Target, a DUF1080 domain-containing protein from the PVC group of bacteria: MRNLTLVPIAFLLAAGCAWSGDEAQSDLDSIFNGKDFTGWKVPEPNLWWKIQDGVLIGENDEKMKGHSLFTEKEYTDLVVEAEVRFSGEIDSGIFIRKGWQCQIGVSRKLKKDMTCSVYARGKYDNVAQDVDKLLKKDDWNLIRIEAKGDHFKIFLNGQKVLEMTDNGFPGPAPIGVQIHPGLPMKVEFRNIKAKAL

Starting binder, a nanobody (VHH) of 121 residues: QVQLQESGGGLVQAGGSLRLSCAASGRIDGDYEIGWFRQAPGTEREFVAAINTWIGGAYYADSVKGRFTISIDKAKNTVYLQMNSLKPEDTAVYYCAARPFGSPDDDFAYWGQGTQVTVSS

Predicted starting complex, target first:
Amino acid sequence: MRNLTLVPIAFLLAAGCAWSGDEAQSDLDSIFNGKDFTGWKVPEPNLWWKIQDGVLIGENDEKMKGHSLFTEKEYTDLVVEAEVRFSGEIDSGIFIRKGWQCQIGVSRKLKKDMTCSVYARGKYDNVAQDVDKLLKKDDWNLIRIEAKGDHFKIFLNGQKVLEMTDNGFPGPAPIGVQIHPGLPMKVEFRNIKAKAL
Amino acid sequence: QVQLQESGGGLVQAGGSLRLSCAASGRIDGDYEIGWFRQAPGTEREFVAAINTWIGGAYYADSVKGRFTISIDKAKNTVYLQMNSLKPEDTAVYYCAARPFGSPDDDFAYWGQGTQVTVSS
Repeated sequence: MRNLTLVPIAFLLAAGCAWSGDEAQSDLDSIFNGKDFTGWKVPEPNLWWKIQDGVLIGENDEKMKGHSLFTEKEYTDLVVEAEVRFSGEIDSGIFIRKGWQCQIGVSRKLKKDMTCSVYARGKYDNVAQDVDKLLKKDDWNLIRIEAKGDHFKIFLNGQKVLEMTDNGFPGPAPIGVQIHPGLPMKVEFRNIKAKAL
Repeated sequence: QVQLQESGGGLVQAGGSLRLSCAASGRIDGDYEIGWFRQAPGTEREFVAAINTWIGGAYYADSVKGRFTISIDKAKNTVYLQMNSLKPEDTAVYYCAARPFGSPDDDFAYWGQGTQVTVSS
């Protein structure tokens, strides 16, 4: 019986499992566990935020009072990533620092989608570029925000859409996700990750 | 409805200090900005300072930067304006006002009754 050792391929297994970047893929920590609000400050009563199938769902109440959701942990220098999905005209955003918001959706005063532009000091001095080419309607979009010292970057689906320098936005502050008062809206988040720098 | 009440105004000599308070009540349970405005006789009302009630983030008119500080005590639902190095041109009625945060317009919808600040030379 000369069936033939199939064994001389052991070296392929060693090459395939060693150093292929397993540690390099975990540079951000999950800050949303997909199950409950552990690590978040939940409003009482909570009329706006629910979790279903790993998705954080924000929906305005009948009276459109709005309420944002904030982490318990505070950051100054950070990276935050979130996947966001929405349809129609909404007014939401991601907060970092004190007084700094990455917009998600429309500005109702400007009658214009301002997604990834920065709302601060009552205005949009920093307007994102190429968003209309990159934003996937009614689908998951990856937003990444980097803040280090006075320097800020926003990436949409892997492409940088905004860069700004401004020393007026200190920390420490929580990360927040917004439901704005005054309109019916629904926004969905998943895979929310962050790291202090 | 948000209801706002200012206090702490008065007469002070140039170079002196005052602290104004704006107590908020009612339905301030979302993301609001509370700001200070002032109006001297014969002038239009002008912006002084604002702060977000939830996350902070103060900003100021150029005429008061470095002299005035806005702050919030979330537990008391009260916003303060610390006014240092006061000048006669700071004489005005000071109003606190509120609007939802994230609105790009300058329409503050809720206003207090005002408190007089008089700075003598």

The site combines strand residues of the target, including Phe95, Gln101, Tyr119 and Gln178, with the loops around them. Its aromatic rings, Phe70 among them, offer nonpolar surface, while Lys65, Lys98, Lys109, Arg121 and Lys123 supply positive charge. Numbering is sequential along each chain and follows no antibody scheme.

The starting nanobody engages all three CDRs. In CDR1, Asp31 hydrogen-bonds to target Ser68. In CDR2, Trp54 lies against target His67 and Phe70, Ile55 against Phe70 and Phe95, and Tyr59 against Arg121. In CDR3, Pro100 meets target Pro181, Phe101 rests on Phe95 and Tyr119 with a backbone hydrogen bond to His180, and Pro104 and Asp105 both reach Lys109.

All structures and changes in binding described here are computed, and none has been confirmed by measurement. Each round mutates the baseline, meaning the best design so far.

## Round 1: positions 101 and 105

The pair p.Phe101Met/p.Asp105Leu is strongly disfavored by the calculation. The variant cannot be placed reliably on the target, so there are no new contacts to read. Methionine replaces the ring that lay against target Phe95 and Tyr119 with a flexible chain, and leucine removes a negative charge beside target Lys109. Either could be costly, and this round cannot separate them.

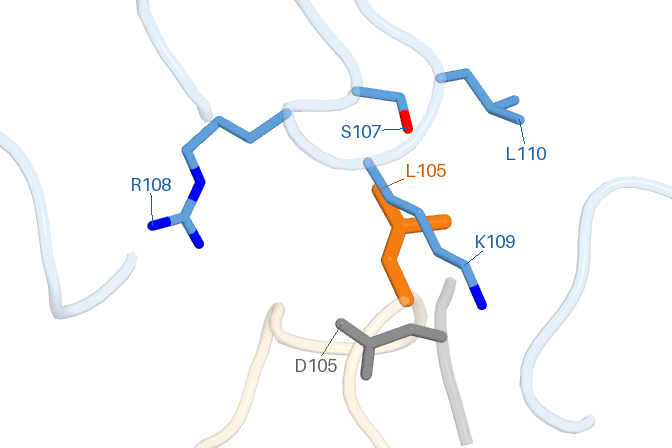
Binder p.Asp105Leu laid onto the earlier pose near target Arg108, Lys109 and Leu110, with the old side chain gray, the new one orange and target residues blue. Only one of the repeated predictions is pictured each time, with dashes for its possible hydrogen bonds; a bond that most other predictions lack is treated as absent in the text.

## Round 2: positions 59 and 101

With p.Tyr59Phe/p.Phe101Leu, the modelled interface deteriorates sharply. Again no trustworthy pose emerges. Binder position 59 loses its hydroxyl next to target Arg121, and position 101 stays hydrophobic but gives up its flat aromatic face. Both failed pairs remove Phe101, which casts suspicion on that change without isolating it.

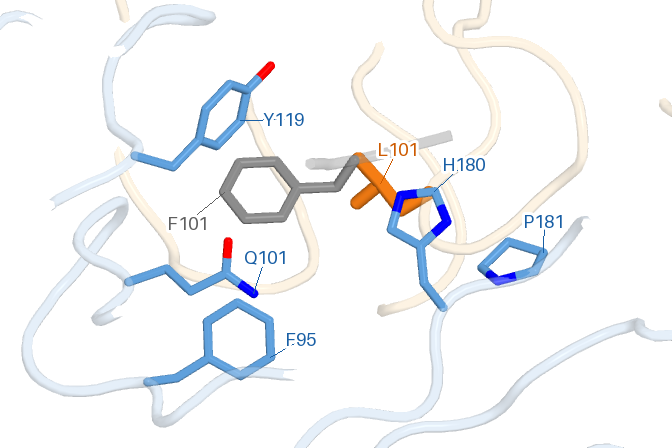
Binder p.Phe101Leu laid onto the earlier pose, with target Phe95, Gln101, Tyr119 and His180.

## Round 3: positions 102 and 105

The calculation heavily disfavors p.Gly102Leu/p.Asp105Trp. In the baseline, binder Gly102 just grazes target Gln101, Tyr119 and His180, and Asp105 sits against Lys109. Both mutations add bulk to CDR3, and one also removes a charge. Crowding is a plausible cause, but the variant has no dependable binding mode in which to check it.

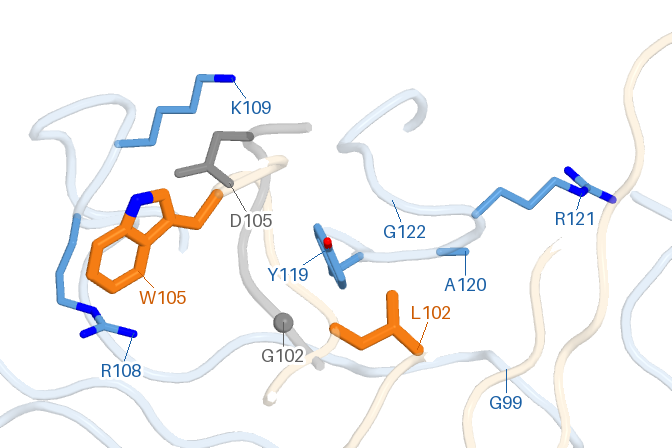
Binder p.Gly102Leu/p.Asp105Trp laid onto the earlier pose, with target residues including Lys109, Tyr119 and Arg121.

## Round 4: positions 54 and 109

The modelled interface improves with p.Trp54Ile/p.Ala109Asp, and this becomes the baseline. Where binder Trp54 covered target His67 and Phe70, the smaller isoleucine keeps only Phe70. Elsewhere, binder Phe101 gains a contact with target Gly99. Binder position 109, in CDR3, has no consistent contact as either alanine or aspartate.

A compact side chain at 54 may let the loops settle more closely, or the added negative charge may suit a basic site from a distance. Neither mutation is tested alone, so the credit belongs to the pair.

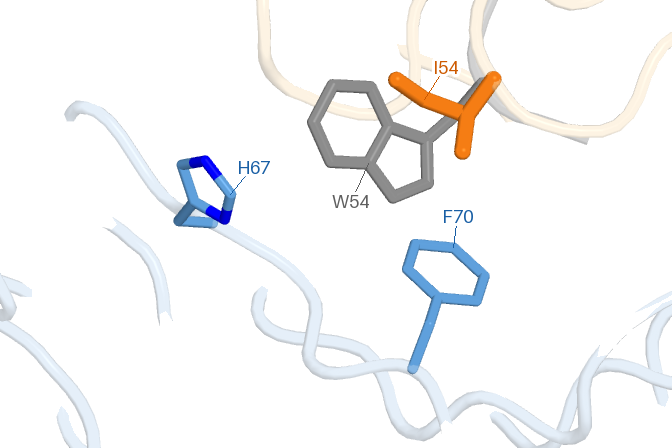
Binder p.Trp54Ile with target His67 and Phe70.

## Round 5: position 57

Adding a single methyl group through p.Gly57Ala is strongly disfavored. Binder Gly57, in CDR2, only brushes target Lys98 and Gly99, yet the alanine variant has no credible pose. So light a contact hardly explains the size of the loss. The loop may need a backbone conformation that only glycine adopts easily, or there may be no room for a side chain.

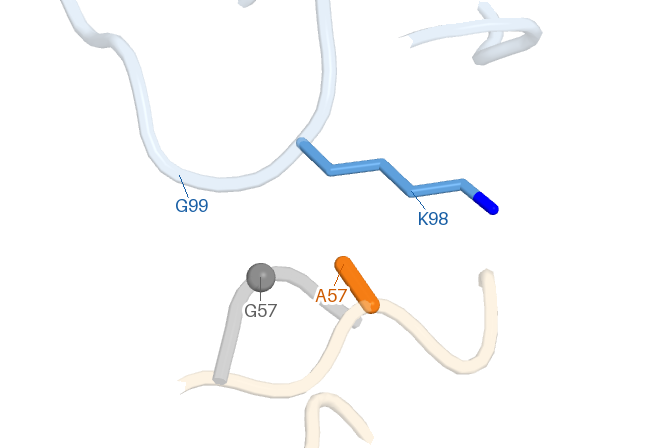
Binder p.Gly57Ala with target Lys98 and Gly99.

## Round 6: position 108

The mutation p.Phe108Trp leaves the modelled interface essentially unchanged and is not carried forward. Neither ring at this CDR3 position makes a lasting contact with the target. The nanobody seems to accommodate the larger aromatic, but the extra surface has nothing on the target to bury against.

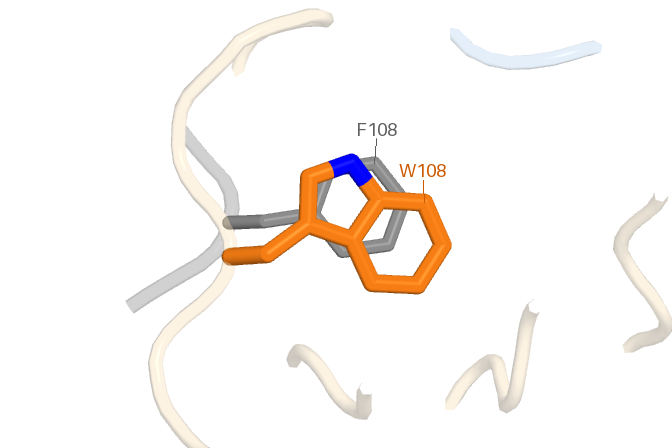
Binder p.Phe108Trp, with no target residue close enough to be drawn.

## Round 7: position 56

Next comes p.Gly56Glu, which the calculation disfavors. Binder Gly56 lightly touches target Lys98 and Gly99, whereas the glutamate retains only a marginal contact with Lys98. An acid near a lysine looks attractive, but no salt bridge appears. The loop probably gives up the freedom of glycine and receives little in return.

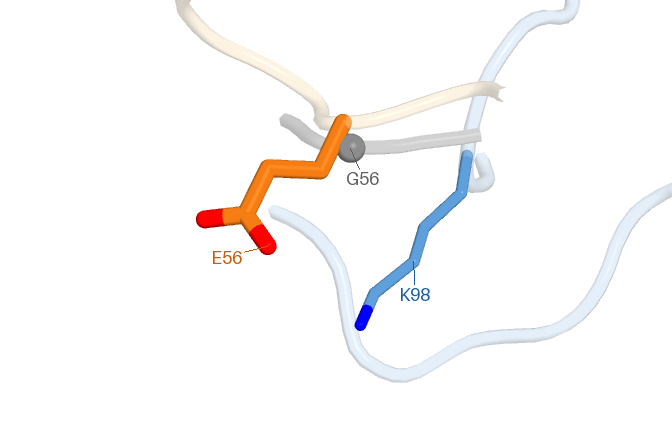
Binder p.Gly56Glu with target Lys98.

## Round 8: positions 56 and 57

Combining the two as p.Gly56Glu/p.Gly57Ala makes the modelled interface deteriorate severely. Both CDR2 glycines that skirted target Lys98 and Gly99 now carry side chains, and the position of the nanobody becomes uncertain. The alanine alone was enough to do this, and the glutamate does not rescue it.

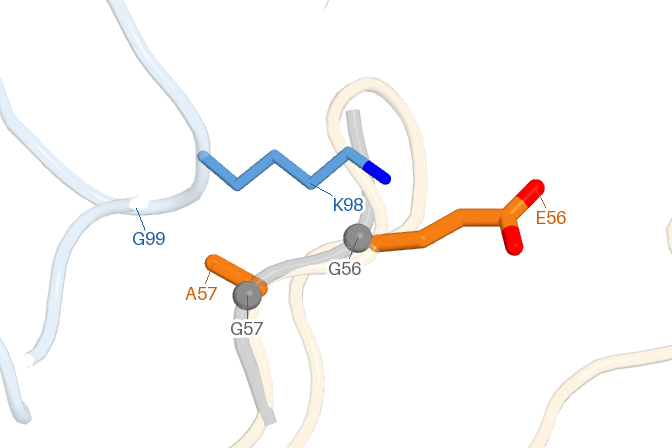
Binder p.Gly56Glu/p.Gly57Ala laid onto the earlier pose, with target Lys98 and Gly99.

## Round 9: position 29

The calculation is indifferent to p.Asp29Asn, so the baseline stands. This CDR1 residue makes only glancing contact with target His67, before and after. Asparagine keeps the approximate shape of aspartate while removing its charge, which suggests that the charge contributes little at this edge of the site.

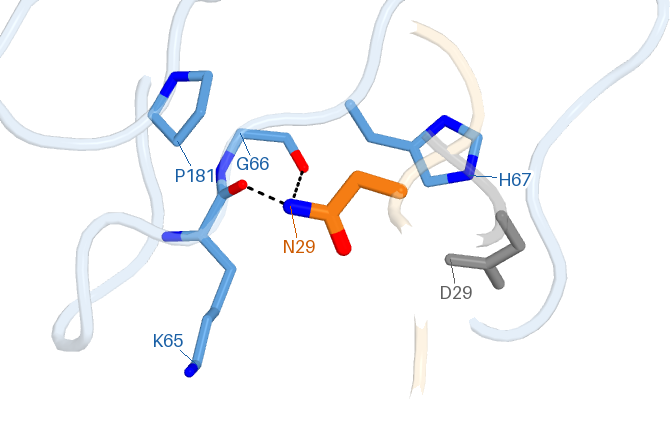
Binder p.Asp29Asn with target Lys65, Gly66, His67 and Pro181.

## Round 10: position 100

With p.Pro100Asp, the modelled interface deteriorates. Binder Pro100 nestles against target His180 and Pro181 in the baseline, but aspartate scarcely reaches His180 and loses Pro181. The effects spread: binder Phe101 loses its Gly99 contact and a backbone hydrogen bond to target Gln178, and binder Ile55 leaves target Pro174. Proline probably serves both as a nonpolar surface and as a restraint that positions the next residue.

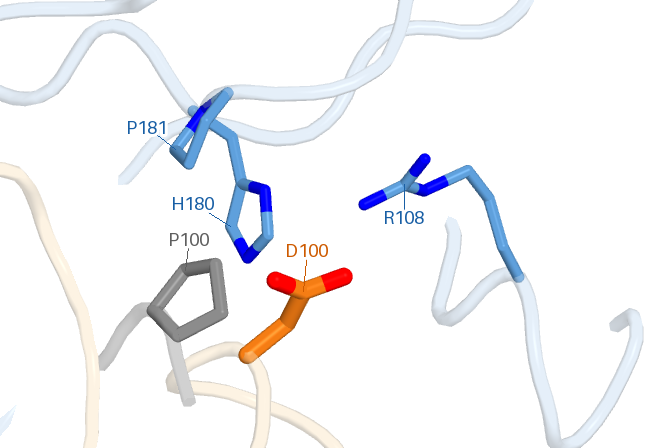
Binder p.Pro100Asp with target Arg108, His180 and Pro181.

## Round 11: position 59

The substitution p.Tyr59Gln is disfavored by a wide margin. Binder Tyr59 lies against target Arg121, and with glutamine in its place no convincing complex is predicted. An aromatic ring gives arginine a broad surface and can attract its positive charge. Glutamine can form hydrogen bonds but offers no such face, which may be what is missing.

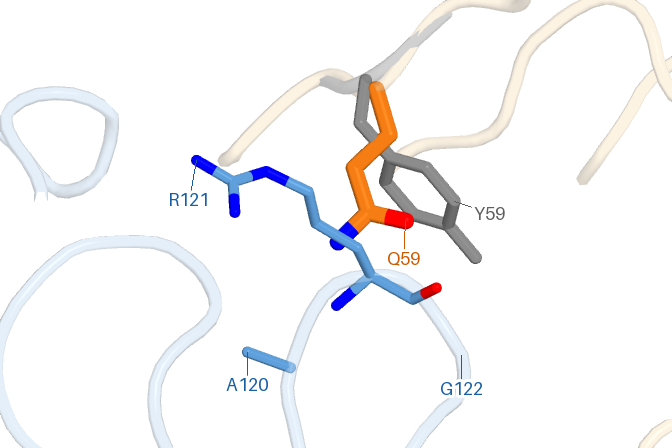
Binder p.Tyr59Gln laid onto the earlier pose, with target Ala120, Arg121 and Gly122.

## Round 12: position 105

The calculation favors p.Asp105Glu, which joins the baseline. By this stage binder Asp105 makes only a faint contact with target Gly122. Glutamate, longer by one methylene, lies against both Gly122 and Lys123. The likely benefit is reach, with the negative charge retained near a lysine, although the model shows packing rather than a defined salt bridge.

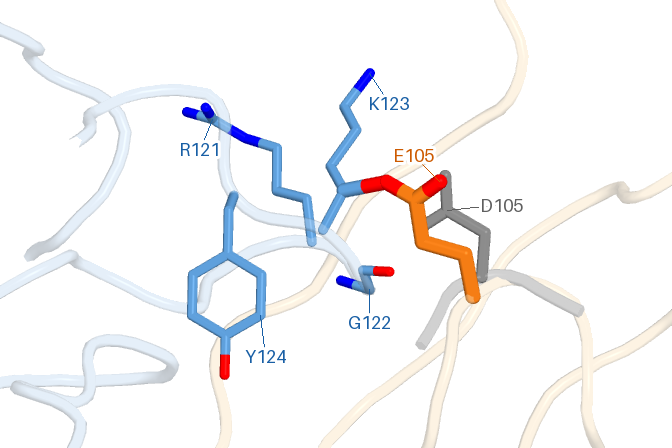
Binder p.Asp105Glu with target Arg121, Gly122, Lys123 and Tyr124.

## Round 13: position 56

Tried on the updated baseline, p.Gly56Glu is again disfavored. The glutamate remains at the fringe of target Lys98 and loses the light touch that glycine had with Gly99. This time binder Asp31 also loses contact with target Phe70. The same outcome in two backgrounds strengthens the case for glycine over glutamate here.

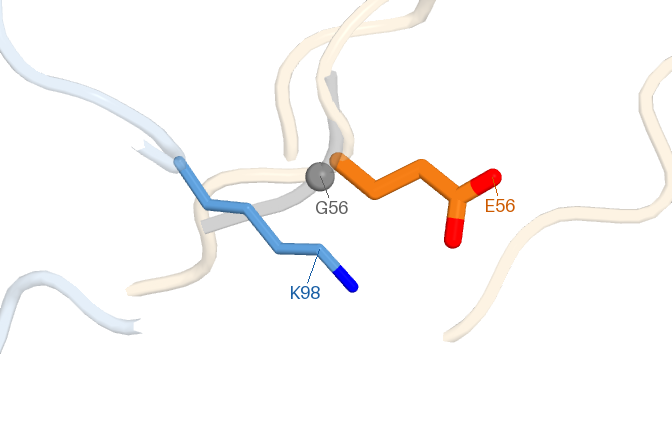
Binder p.Gly56Glu with target Lys98.

## Round 14: position 59

The modelled interface deteriorates with p.Tyr59Trp. Locally the tryptophan looks good: it keeps the contact with target Arg121, hydrogen-bonds to that residue's backbone and extends to Gly122. Binder Glu33 also gains a hydrogen bond to target Tyr119, and Ile55 reaches target Gly99.

However, binder Asp31 loses target Phe70 and Phe95, and Ile55 loses Pro174. The larger ring may shift the nanobody enough that gains on one side cost more valuable packing on the other.

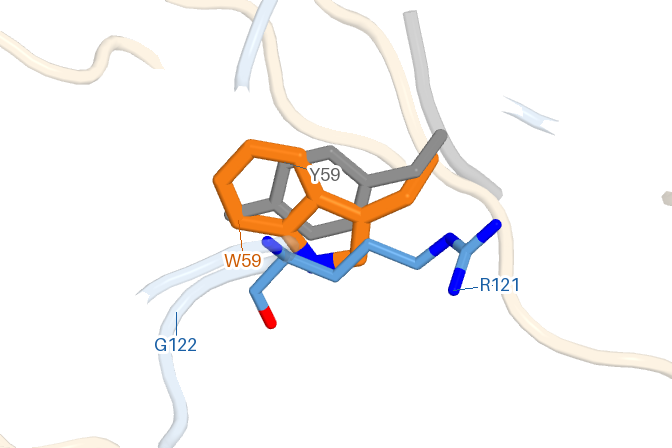
Binder p.Tyr59Trp with target Arg121 and Gly122.

## Round 15: positions 53 and 105

The pair p.Thr53Trp/p.Glu105Asp makes no appreciable difference to the calculation and is not kept. Binder position 53, in CDR2, has no persistent target contact with either side chain. The restored aspartate trades target Gly122 and Lys123 for Lys109, and binder Arg27 loses its contact with target Lys65.

Reversing round 12 might be expected to cost something. Lys109 may provide an alternative partner, or the tryptophan may compensate indirectly. The contacts do not settle this, so the advantage of glutamate may depend on context.

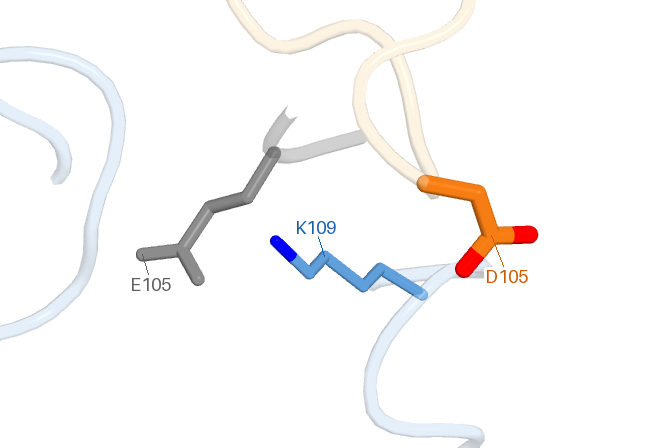
Binder p.Glu105Asp beside target Lys109, with the old binder laid onto the new pose.

## Round 16: position 59

On its own, p.Tyr59Phe is disfavored. Phenylalanine still lies against target Arg121, so the contacts do not explain the loss. The missing hydroxyl may matter through the polarity or electronic character of the ring. Together with the glutamine and tryptophan variants, this suggests that the position needs an aromatic ring and prefers the particular size and polarity of tyrosine.

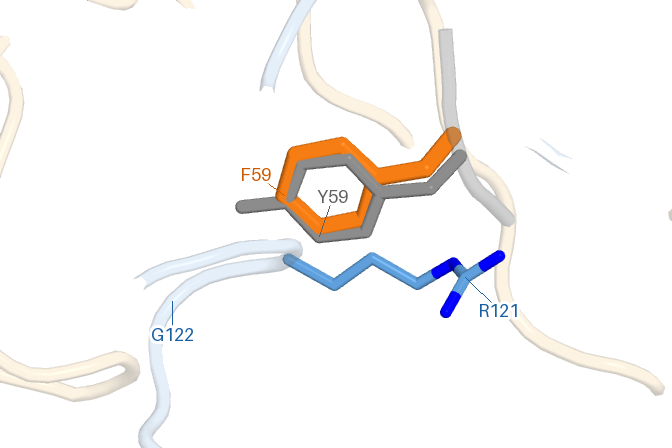
Binder p.Tyr59Phe with target Arg121 and Gly122.

## Round 17: position 101

Taken alone, p.Phe101Leu causes a large deterioration of the modelled interface. Binder Phe101 spans target Phe95, Gly99, Gln101 and Tyr119, and of these leucine keeps only Phe95. The backbone hydrogen bonds to target Gln178 and His180 survive, which points to the side chain as the cause.

Binder Pro104 picks up target Tyr119 and Tyr124, but Arg27 loses Lys65 and Asp31 loses Phe70 and Phe95. Hydrophobicity alone appears insufficient to fill this space, consistent with the losses in rounds 1 and 2.

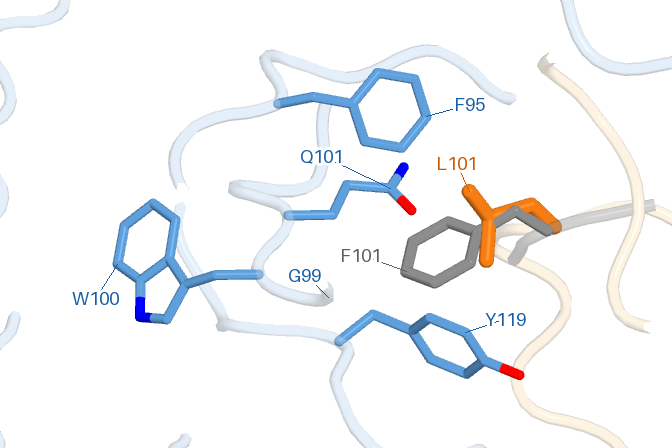
Binder p.Phe101Leu with target Phe95, Gly99, Trp100, Gln101 and Tyr119.

## Round 18: position 31

The calculation disfavors p.Asp31Ser. Binder Asp31 hydrogen-bonds to target Ser68 and rests against Phe70 and Phe95. Serine keeps a bond to Ser68 and adds one to its backbone, but no longer packs against either ring, and binder Glu105 loses target Lys123. The extra hydrogen bond apparently cannot make up for the lost packing or charge.

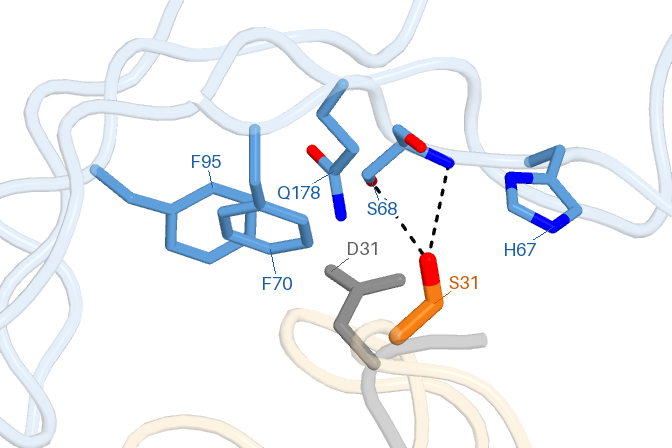
Binder p.Asp31Ser with target His67, Ser68, Phe70, Phe95 and Gln178.

## The resulting design

The best design is the baseline from round 12, carrying p.Trp54Ile/p.Asp105Glu/p.Ala109Asp. The calculation favors it over the start, with moderate confidence in the predicted interface.

Final sequence: QVQLQESGGGLVQAGGSLRLSCAASGRIDGDYEIGWFRQAPGTEREFVAAINTIIGGAYYADSVKGRFTISIDKAKNTVYLQMNSLKPEDTAVYYCAARPFGSPEDDFDYWGQGTQVTVSS

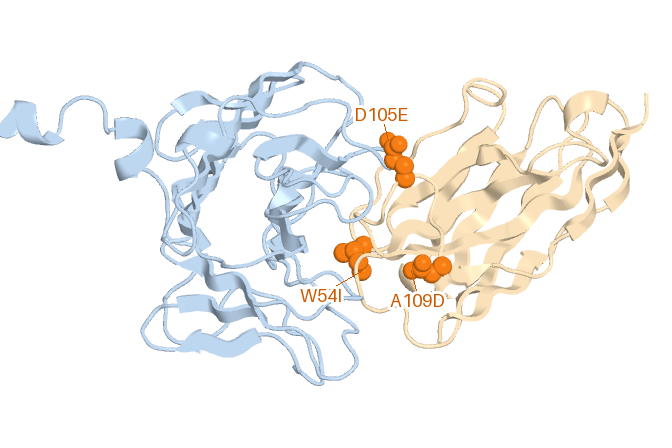
The whole final complex, with the target pale blue, the binder pale orange and the side chains that differ from the start as orange spheres.

## What this target wants

The predictions favor an aromatic anchor at binder position 101, where phenylalanine fits against target Phe95, Gly99, Gln101 and Tyr119. Beside it they favor Pro100 against target His180 and Pro181. The CDR3 backbone adds hydrogen bonds, from Phe101 to target Gln178 and His180 and from Ser103 to Tyr119 and His180.

Around this core, the modelled interface does best with binder Tyr59 against target Arg121 and Asp31 at Ser68, Phe70 and Phe95. Binder Ile54 and Ile55 provide nonpolar cover for target Phe70, although Ile54 is supported only in combination with Asp109. At binder position 105 the predictions favor an acid near the target's lysines, with a qualified preference for glutamate.

They argue against replacing the ring at 101 with an aliphatic chain, substituting Tyr59 even conservatively, or adding side chains at Gly56 and Gly57. Bulky hydrophobic residues at 102 and 105 are suspect, though tested only in pairs, while changes at 29 and 108 bring no predicted gain. A new hydrogen bond or a nearby opposite charge is not enough to favor a mutation, especially when packing is lost elsewhere on the site.